# A minibinder on a thioredoxin-like fold

The surface this binder covers is a patchwork of loops, a short stretch of strand and the sides of helices, with aromatic and aliphatic residues set among charged ones. It belongs to a thioredoxin-like fold domain-containing protein from Gammaproteobacteria.

Target sequence: MLEYVASKSYKNTTLSNYIEAQQNASQAYTFIDHASLQVASNFQEFDQPVAILFEDKDCTACEDFHQNLINRADVKAELDKYLFVRFDAYSDQKIIGFDGKLTSPRQMVKDYDLNYRPGILLFDEGENITKIDGKLYSFHFNTVLKYVRGKHYQYYPKFSTYLRARQAELLEKGVDINIVD

Starting binder: MDISSLSSEEIKALLRESKQYLMRLIDKTTDESDKMELKNLLISANDPDEYEDFREEQEEIKKKYQ

Here is the predicted structure of the unmutated complex.
Amino acid sequence: MLEYVASKSYKNTTLSNYIEAQQNASQAYTFIDHASLQVASNFQEFDQPVAILFEDKDCTACEDFHQNLINRADVKAELDKYLFVRFDAYSDQKIIGFDGKLTSPRQMVKDYDLNYRPGILLFDEGENITKIDGKLYSFHFNTVLKYVRGKHYQYYPKFSTYLRARQAELLEKGVDINIVD
Amino acid sequence: MDISSLSSEEIKALLRESKQYLMRLIDKTTDESDKMELKNLLISANDPDEYEDFREEQEEIKKKYQ
């Protein structure tokens, strides 16, 4: 079942988005660069929210992720409020984790059970609040970022509960959440 | 099914299968409100502690899209 879904939907979407990105690029890489990304390898030095993106050479969803999700102005605006860092999930580069212990991107994805690429670990105040271990659509992705940065996890220990409350609030205000994706 | 007998790894495997099924349904669904409900359900599939509630909702969805 897992292989069936991944092989049918994922490959078709990724190829189309990849071709589109290459038509616009004047630079020497196959991915869209992202202005919100920063470089960091010592996570004890920061007290702002941290978003750690994991990609790799085998990722077939990463082009679509850049093209159709994190390049959106509203998503970029939320990501700019994070320390937003990207690692290669196959890398053994040395990282000082939030607990001060030495680790690597390869070890981090094992320790946090992060299997999807592009996968994201979200931290606030040095704590892993949640992760994005699967495809999210733009409304939900942006809502996860607001959930962590806005500290809504203090009142809603589960993201799914926050999401439903947020959708109900927006619908009461007359916002059509079905068209924002 | 008595989920109290399932290990954490067994629940995670079932959730991974369910995520893939939901992504196929989202791709096939043309009604935007139905798509949003499926996208919301996909979020719930990310939390093993919600597995019983998620399974009940998934079974209702499967009946709807038979």

The binder has 66 residues, so every residue numbered above 100 here is the target's. All structures and binding effects come from computation, with nothing measured. Each candidate is built on the running best and compared with it.

## Helix 2 of the binder

Problem: What does p.Ile43Val, which trims a methyl group from helix 2, do?

Solution: It is strongly favored by the calculation and becomes the running best. Ile43 rests against the target's Leu136, His140, Phe159, Ser160 and Leu163, and valine keeps His140, Phe159 and Leu163. The smaller side chain may sit more comfortably in this largely hydrophobic pocket.

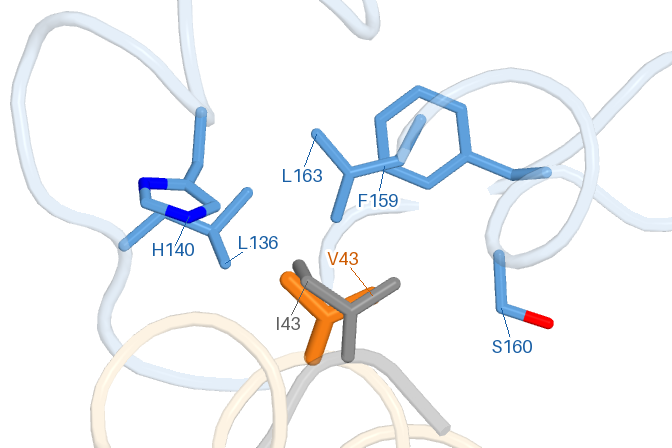
p.Ile43Val beside Leu136, His140 and Phe159, with the old side chain gray, the new one orange and target residues blue. These views use one predicted model apiece and draw its polar contacts as dashes; the text follows the consensus of the predictions, so the two can differ.

Problem: How does an aromatic ring fare with p.Met36Phe?

Solution: The predicted effect is strongly negative. Met36 lies against His140 and Asn178, whereas phenylalanine meets Gln167 and Ile177. A rigid ring probably cannot follow the surface as methionine does.

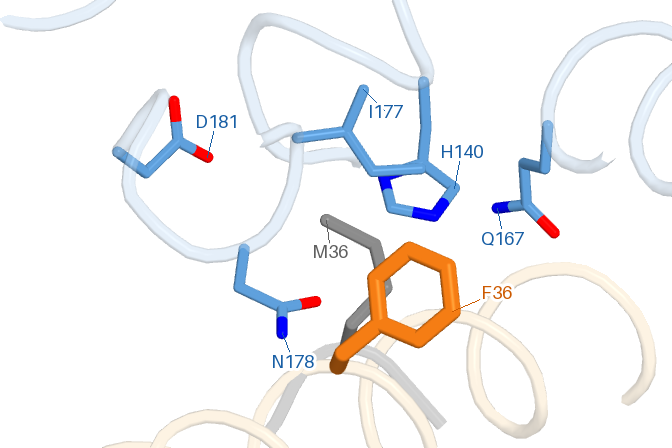
p.Met36Phe with the target's His140, Gln167, Ile177 and Asn178.

Problem: What happens with p.Asn40Pro, in the middle of helix 2?

Solution: The candidate comes out far behind in the prediction. Asn40 hydrogen-bonds to His140 and Gln167 and touches Arg164, but the variant cannot be placed reliably on the target. Proline lacks a backbone NH and likely distorts the helix.

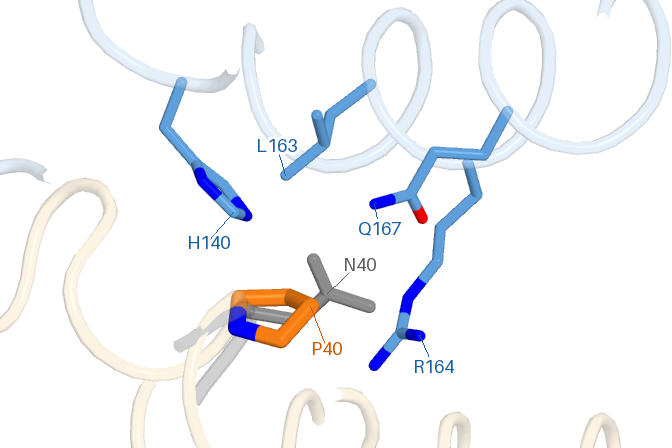
p.Asn40Pro laid onto the earlier design's pose, near His140, Arg164 and Gln167.

Problem: And proline near the start of that helix, p.Glu32Pro?

Solution: It is predicted to be tolerated, with no gain, so Glu32 stays. Both residues touch Asn178. A helix's first turn generally accommodates proline, which may explain the contrast.

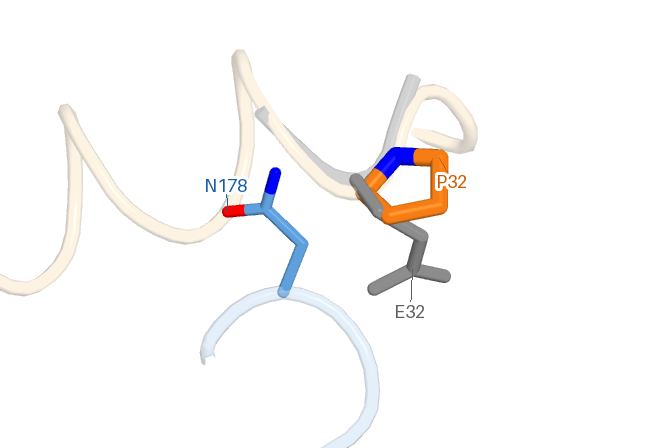
p.Glu32Pro next to the target's Asn178.

Problem: What follows from removing a charge with p.Lys39Gln?

Solution: The candidate is far superior by the score and takes over as the running best. Lys39 lies against Tyr137 and His140 and forms a salt bridge with Asp181. Glutamine gives up the bridge, keeps the packing, adds Leu136 and hydrogen-bonds to the backbone of Lys135 and Tyr137. Its amide seems well matched to this loop. Meanwhile, binder Arg16 replaces Lys12 as the salt-bridge partner of Asp113.

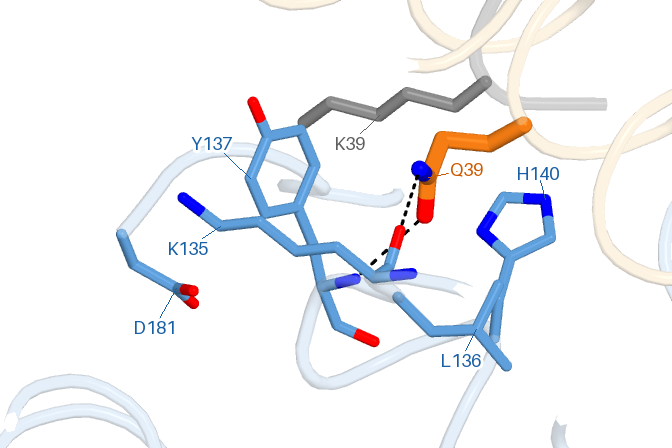
p.Lys39Gln with the target's Lys135, Leu136, Tyr137, His140 and Asp181.

Problem: Does hydrophobicity matter in p.Glu32Met?

Solution: The calculation is essentially indifferent, and the substitution is dropped. Glu32 now touches Val180, and methionine does the same, suggesting an undemanding edge position.

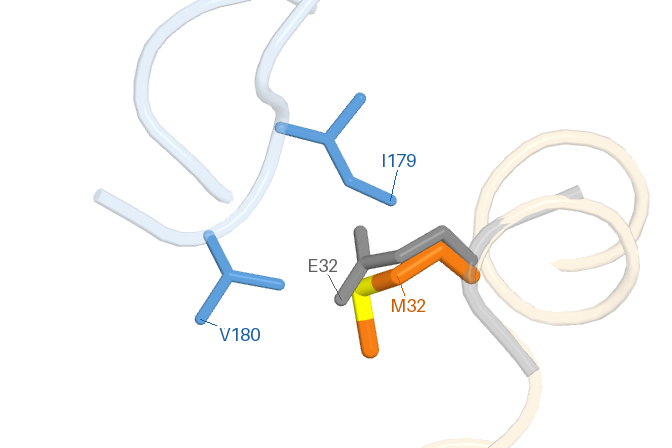
p.Glu32Met near the target's Ile179 and Val180.

Problem: How does the small, polar p.Asn40Thr compare?

Solution: It comes out level in the prediction, so Asn40 stays. Threonine loses the hydrogen bond to Gln167 but still bonds to His140 and touches Leu163, adding Ser160. The Gln167 bond appears dispensable.

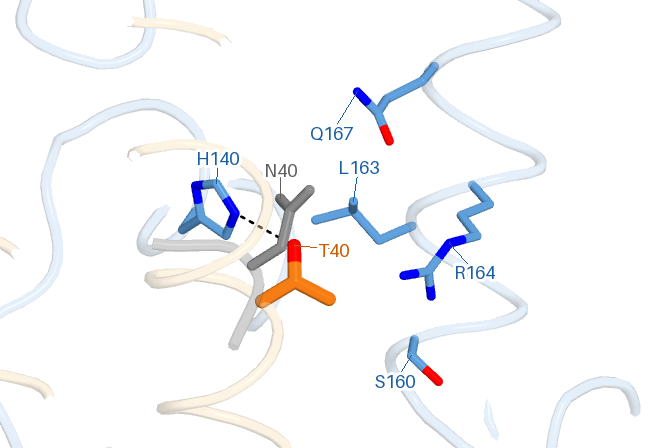
p.Asn40Thr among His140, Ser160, Leu163 and Gln167.

Problem: What does a positive charge do in p.Leu42Arg?

Solution: It is predicted to be severely damaging. Leu42 rests on the target's Leu136, while the arginine variant has no dependable binding pose. A charge probably suits this nonpolar contact poorly, particularly with Lys135 nearby.

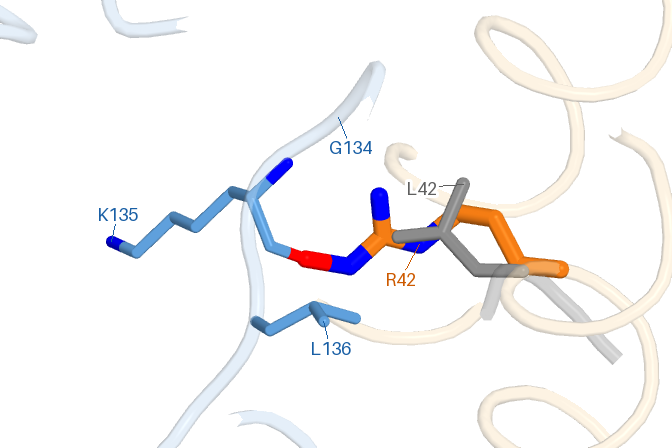
p.Leu42Arg beside the target's Gly134, Lys135 and Leu136.

## Helix 1 and positions away from the target

Problem: What is the effect of p.Lys12Gly in helix 1?

Solution: It is disfavored by the calculation. Lysine and glycine both only graze Asp113, so contacts do not explain the loss. Glycine's flexibility may weaken the helix.

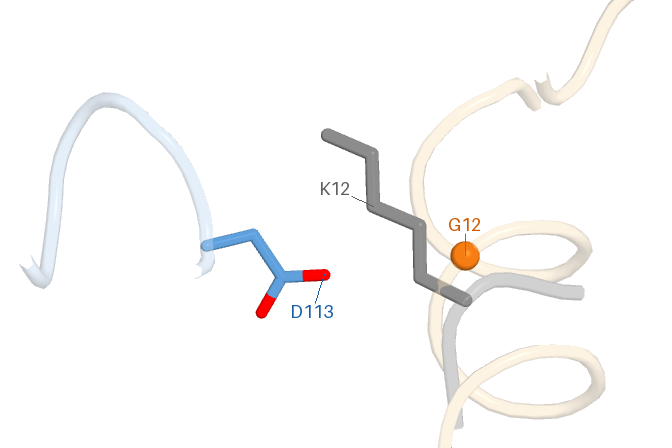
p.Lys12Gly near the target's Asp113.

Problem: How do p.Ser33Ala in helix 2 and p.Glu56Lys and p.Gln58Phe in helix 3 fare together?

Solution: The predicted effect is positive, and all three enter the running best. None of these positions holds a steady contact with the target, before or after. Binder Asp53 does gain a salt bridge with Lys158, so the benefit may be indirect, but no single substitution can be credited.

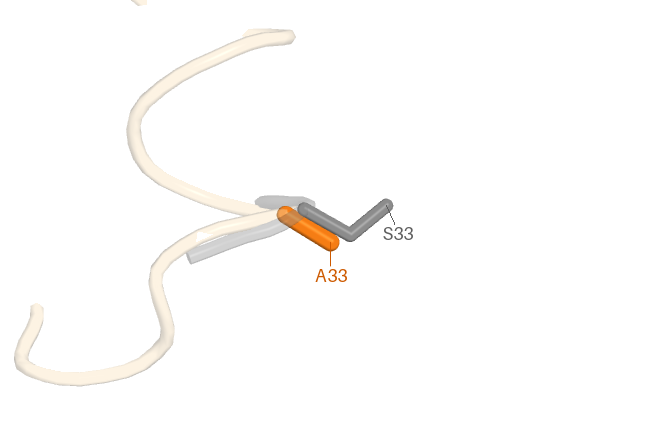
p.Ser33Ala, with no target residue close enough to be drawn.

## Helix 2, the following loop and the rim

Problem: What comes of p.Met36Leu and p.Asn40Tyr, with p.Glu50Asn in the loop?

Solution: The set is predicted to be neutral and is not kept. Leu36 retains Ile179 but trades His140 and Ile177 for Val180. Tyr40 gives up asparagine's hydrogen bonds to lie against Ser160 and Arg164, while Asn50 adds a hydrogen bond to Lys158. Gains and losses may cancel.

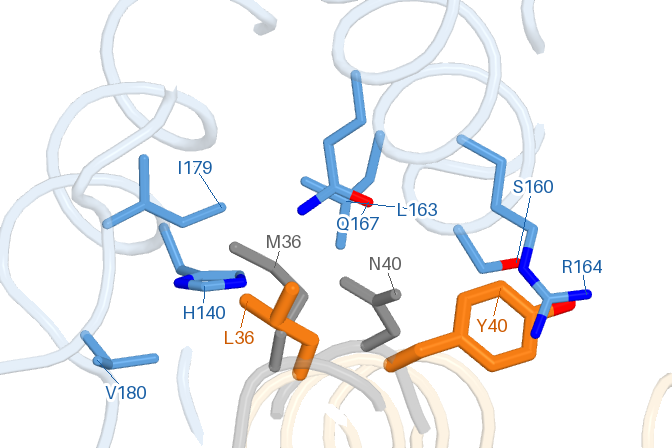
p.Met36Leu and p.Asn40Tyr with His140, Ser160, Arg164, Ile179 and Val180.

Problem: What about p.Leu42Asp and p.Val43Lys, with p.Asn46Gln in the loop?

Solution: This candidate is far inferior by the score. Asp42 nearly loses Leu136. Lys43 leaves His140 and bonds to the backbone of Lys131, a bond that position 46 loses. Putting charges against hydrophobic residues is a plausible cause, although the three effects cannot be separated.

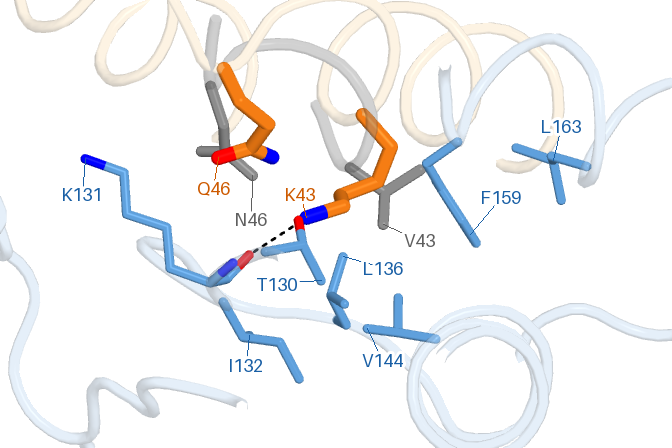
p.Val43Lys and p.Asn46Gln with the target's Thr130, Lys131, Leu136 and Phe159.

Problem: How does the binder respond to p.Ser5Asn, p.Lys12Glu and p.Glu32Pro?

Solution: The prediction hardly moves, and the running best stands. Position 5 remains without a steady contact, and Pro32 still touches Val180. Glu12 brings a like charge close to Asp113, and binder Asp53 loses its salt bridge, with no evident net cost. Position 12 apparently need not be positive.

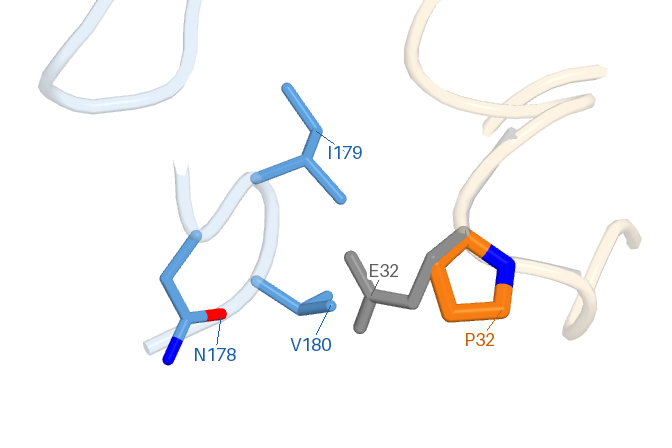
p.Glu32Pro beside Asn178, Ile179 and Val180.

Problem: What happens when p.Leu42Gly removes a side chain?

Solution: The candidate comes out behind in the prediction. Position 42 loses Leu136, and so does neighboring Val43. Lost packing and a more flexible helix could both contribute.

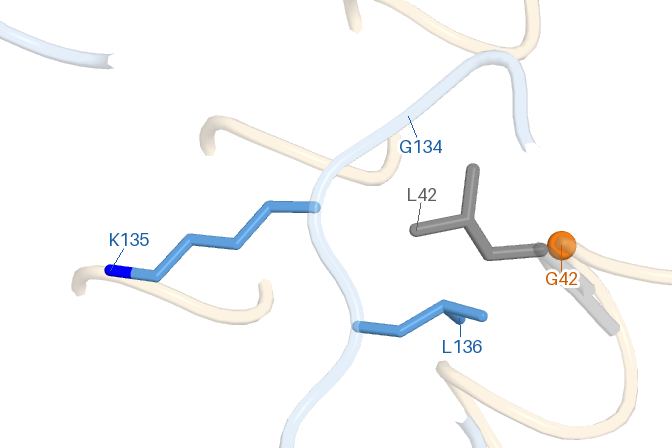
p.Leu42Gly near Gly134, Lys135 and Leu136.

Problem: And with a ring there instead, p.Leu42Phe?

Solution: It is predicted to be tolerated but no better, so leucine remains. Phenylalanine keeps Leu136 and reaches Gly134, though binder Ile26 and Gln39 no longer pack against Tyr137. Nonpolar bulk seems to be what this position needs.

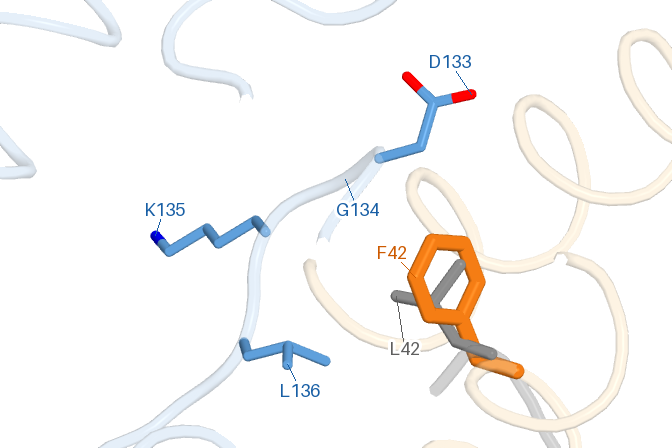
p.Leu42Phe with the target's Asp133, Gly134 and Leu136.

Problem: How does the hydrophobic set p.Met36Leu, p.Gln39Leu and p.Val43Trp perform?

Solution: The calculation disfavors it. Trp43 spreads onto Lys131, Ile132, Val144 and Leu163, but both it and Leu36 lose His140. Leu39 cannot make glutamine's hydrogen bonds to the target backbone. Those missing bonds or crowding by tryptophan may be responsible, but neither is tested alone.

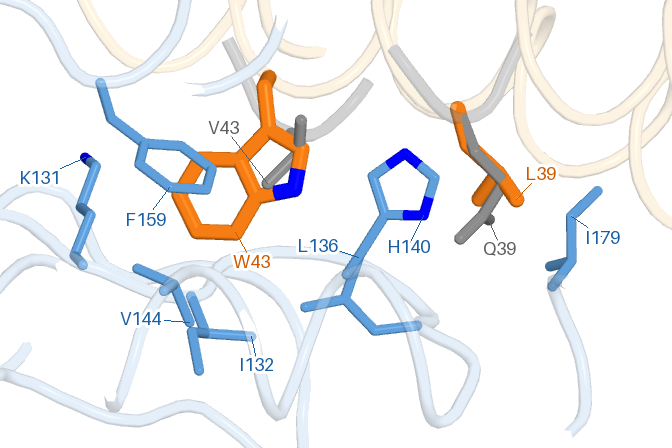
p.Val43Trp and p.Gln39Leu with Lys131, Leu136, His140, Val144 and Phe159.

Problem: What do p.Ile26Ala and p.Asp27Pro in helix 1 do alongside p.Asn40Lys?

Solution: The predicted effect is negligible, and they are not carried forward. Ala26 loses Tyr137, and Pro27 loses a marginal contact with Lys135. Lys40 lies against Ser160 and Leu163 without asparagine's hydrogen bonds. These lost interactions seem replaceable, at least in this combination.

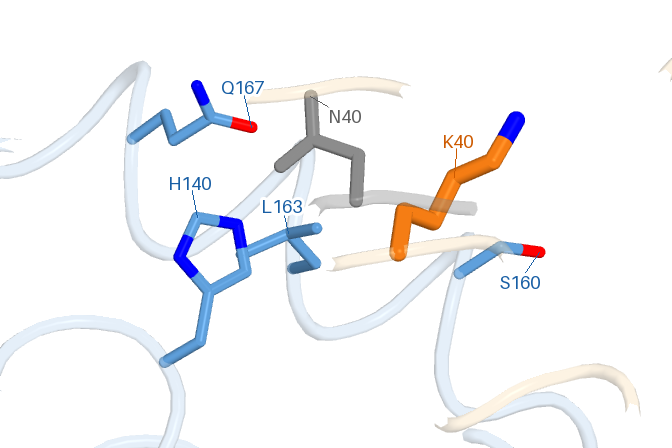
p.Asn40Lys among His140, Ser160, Leu163 and Gln167.

## The whole interface

The overall best design carries p.Ser33Ala, p.Lys39Gln, p.Ile43Val, p.Glu56Lys and p.Gln58Phe. It comes out far ahead of the start in the prediction, with a confidently modelled interface.

Final binder: MDISSLSSEEIKALLRESKQYLMRLIDKTTDEADKMELQNLLVSANDPDEYEDFRKEFEEIKKKYQ

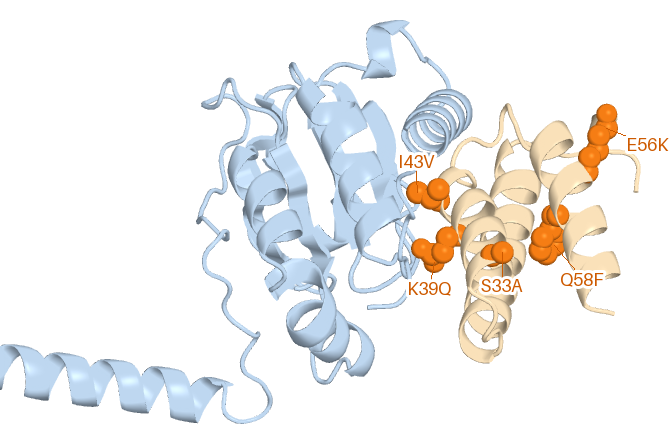
The final complex, with the target pale blue, the binder pale orange and side chains that differ from the start as orange spheres.

The predictions favor an interface carried by binder helix 2. Position 43 suits a small hydrophobic side chain, valine, against Leu136, His140 and Phe159. Position 39 suits glutamine, which bonds to the backbone of Lys135 and Tyr137. Position 42 takes leucine or phenylalanine against Leu136, and position 36 suits flexible methionine along His140, Ile177 and Ile179. Around this core, the binder's Arg16, Lys19 and Asp53 pair with Asp113, Asp133 and Lys158, respectively.

Positions 32 and 40 accept varied side chains, but the predictions argue against proline at 40, phenylalanine at 36, arginine or glycine at 42, and glycine at 12. Lysine or tryptophan at 43, aspartate at 42 and leucine at 39 are also suspect, though they appear only in combinations.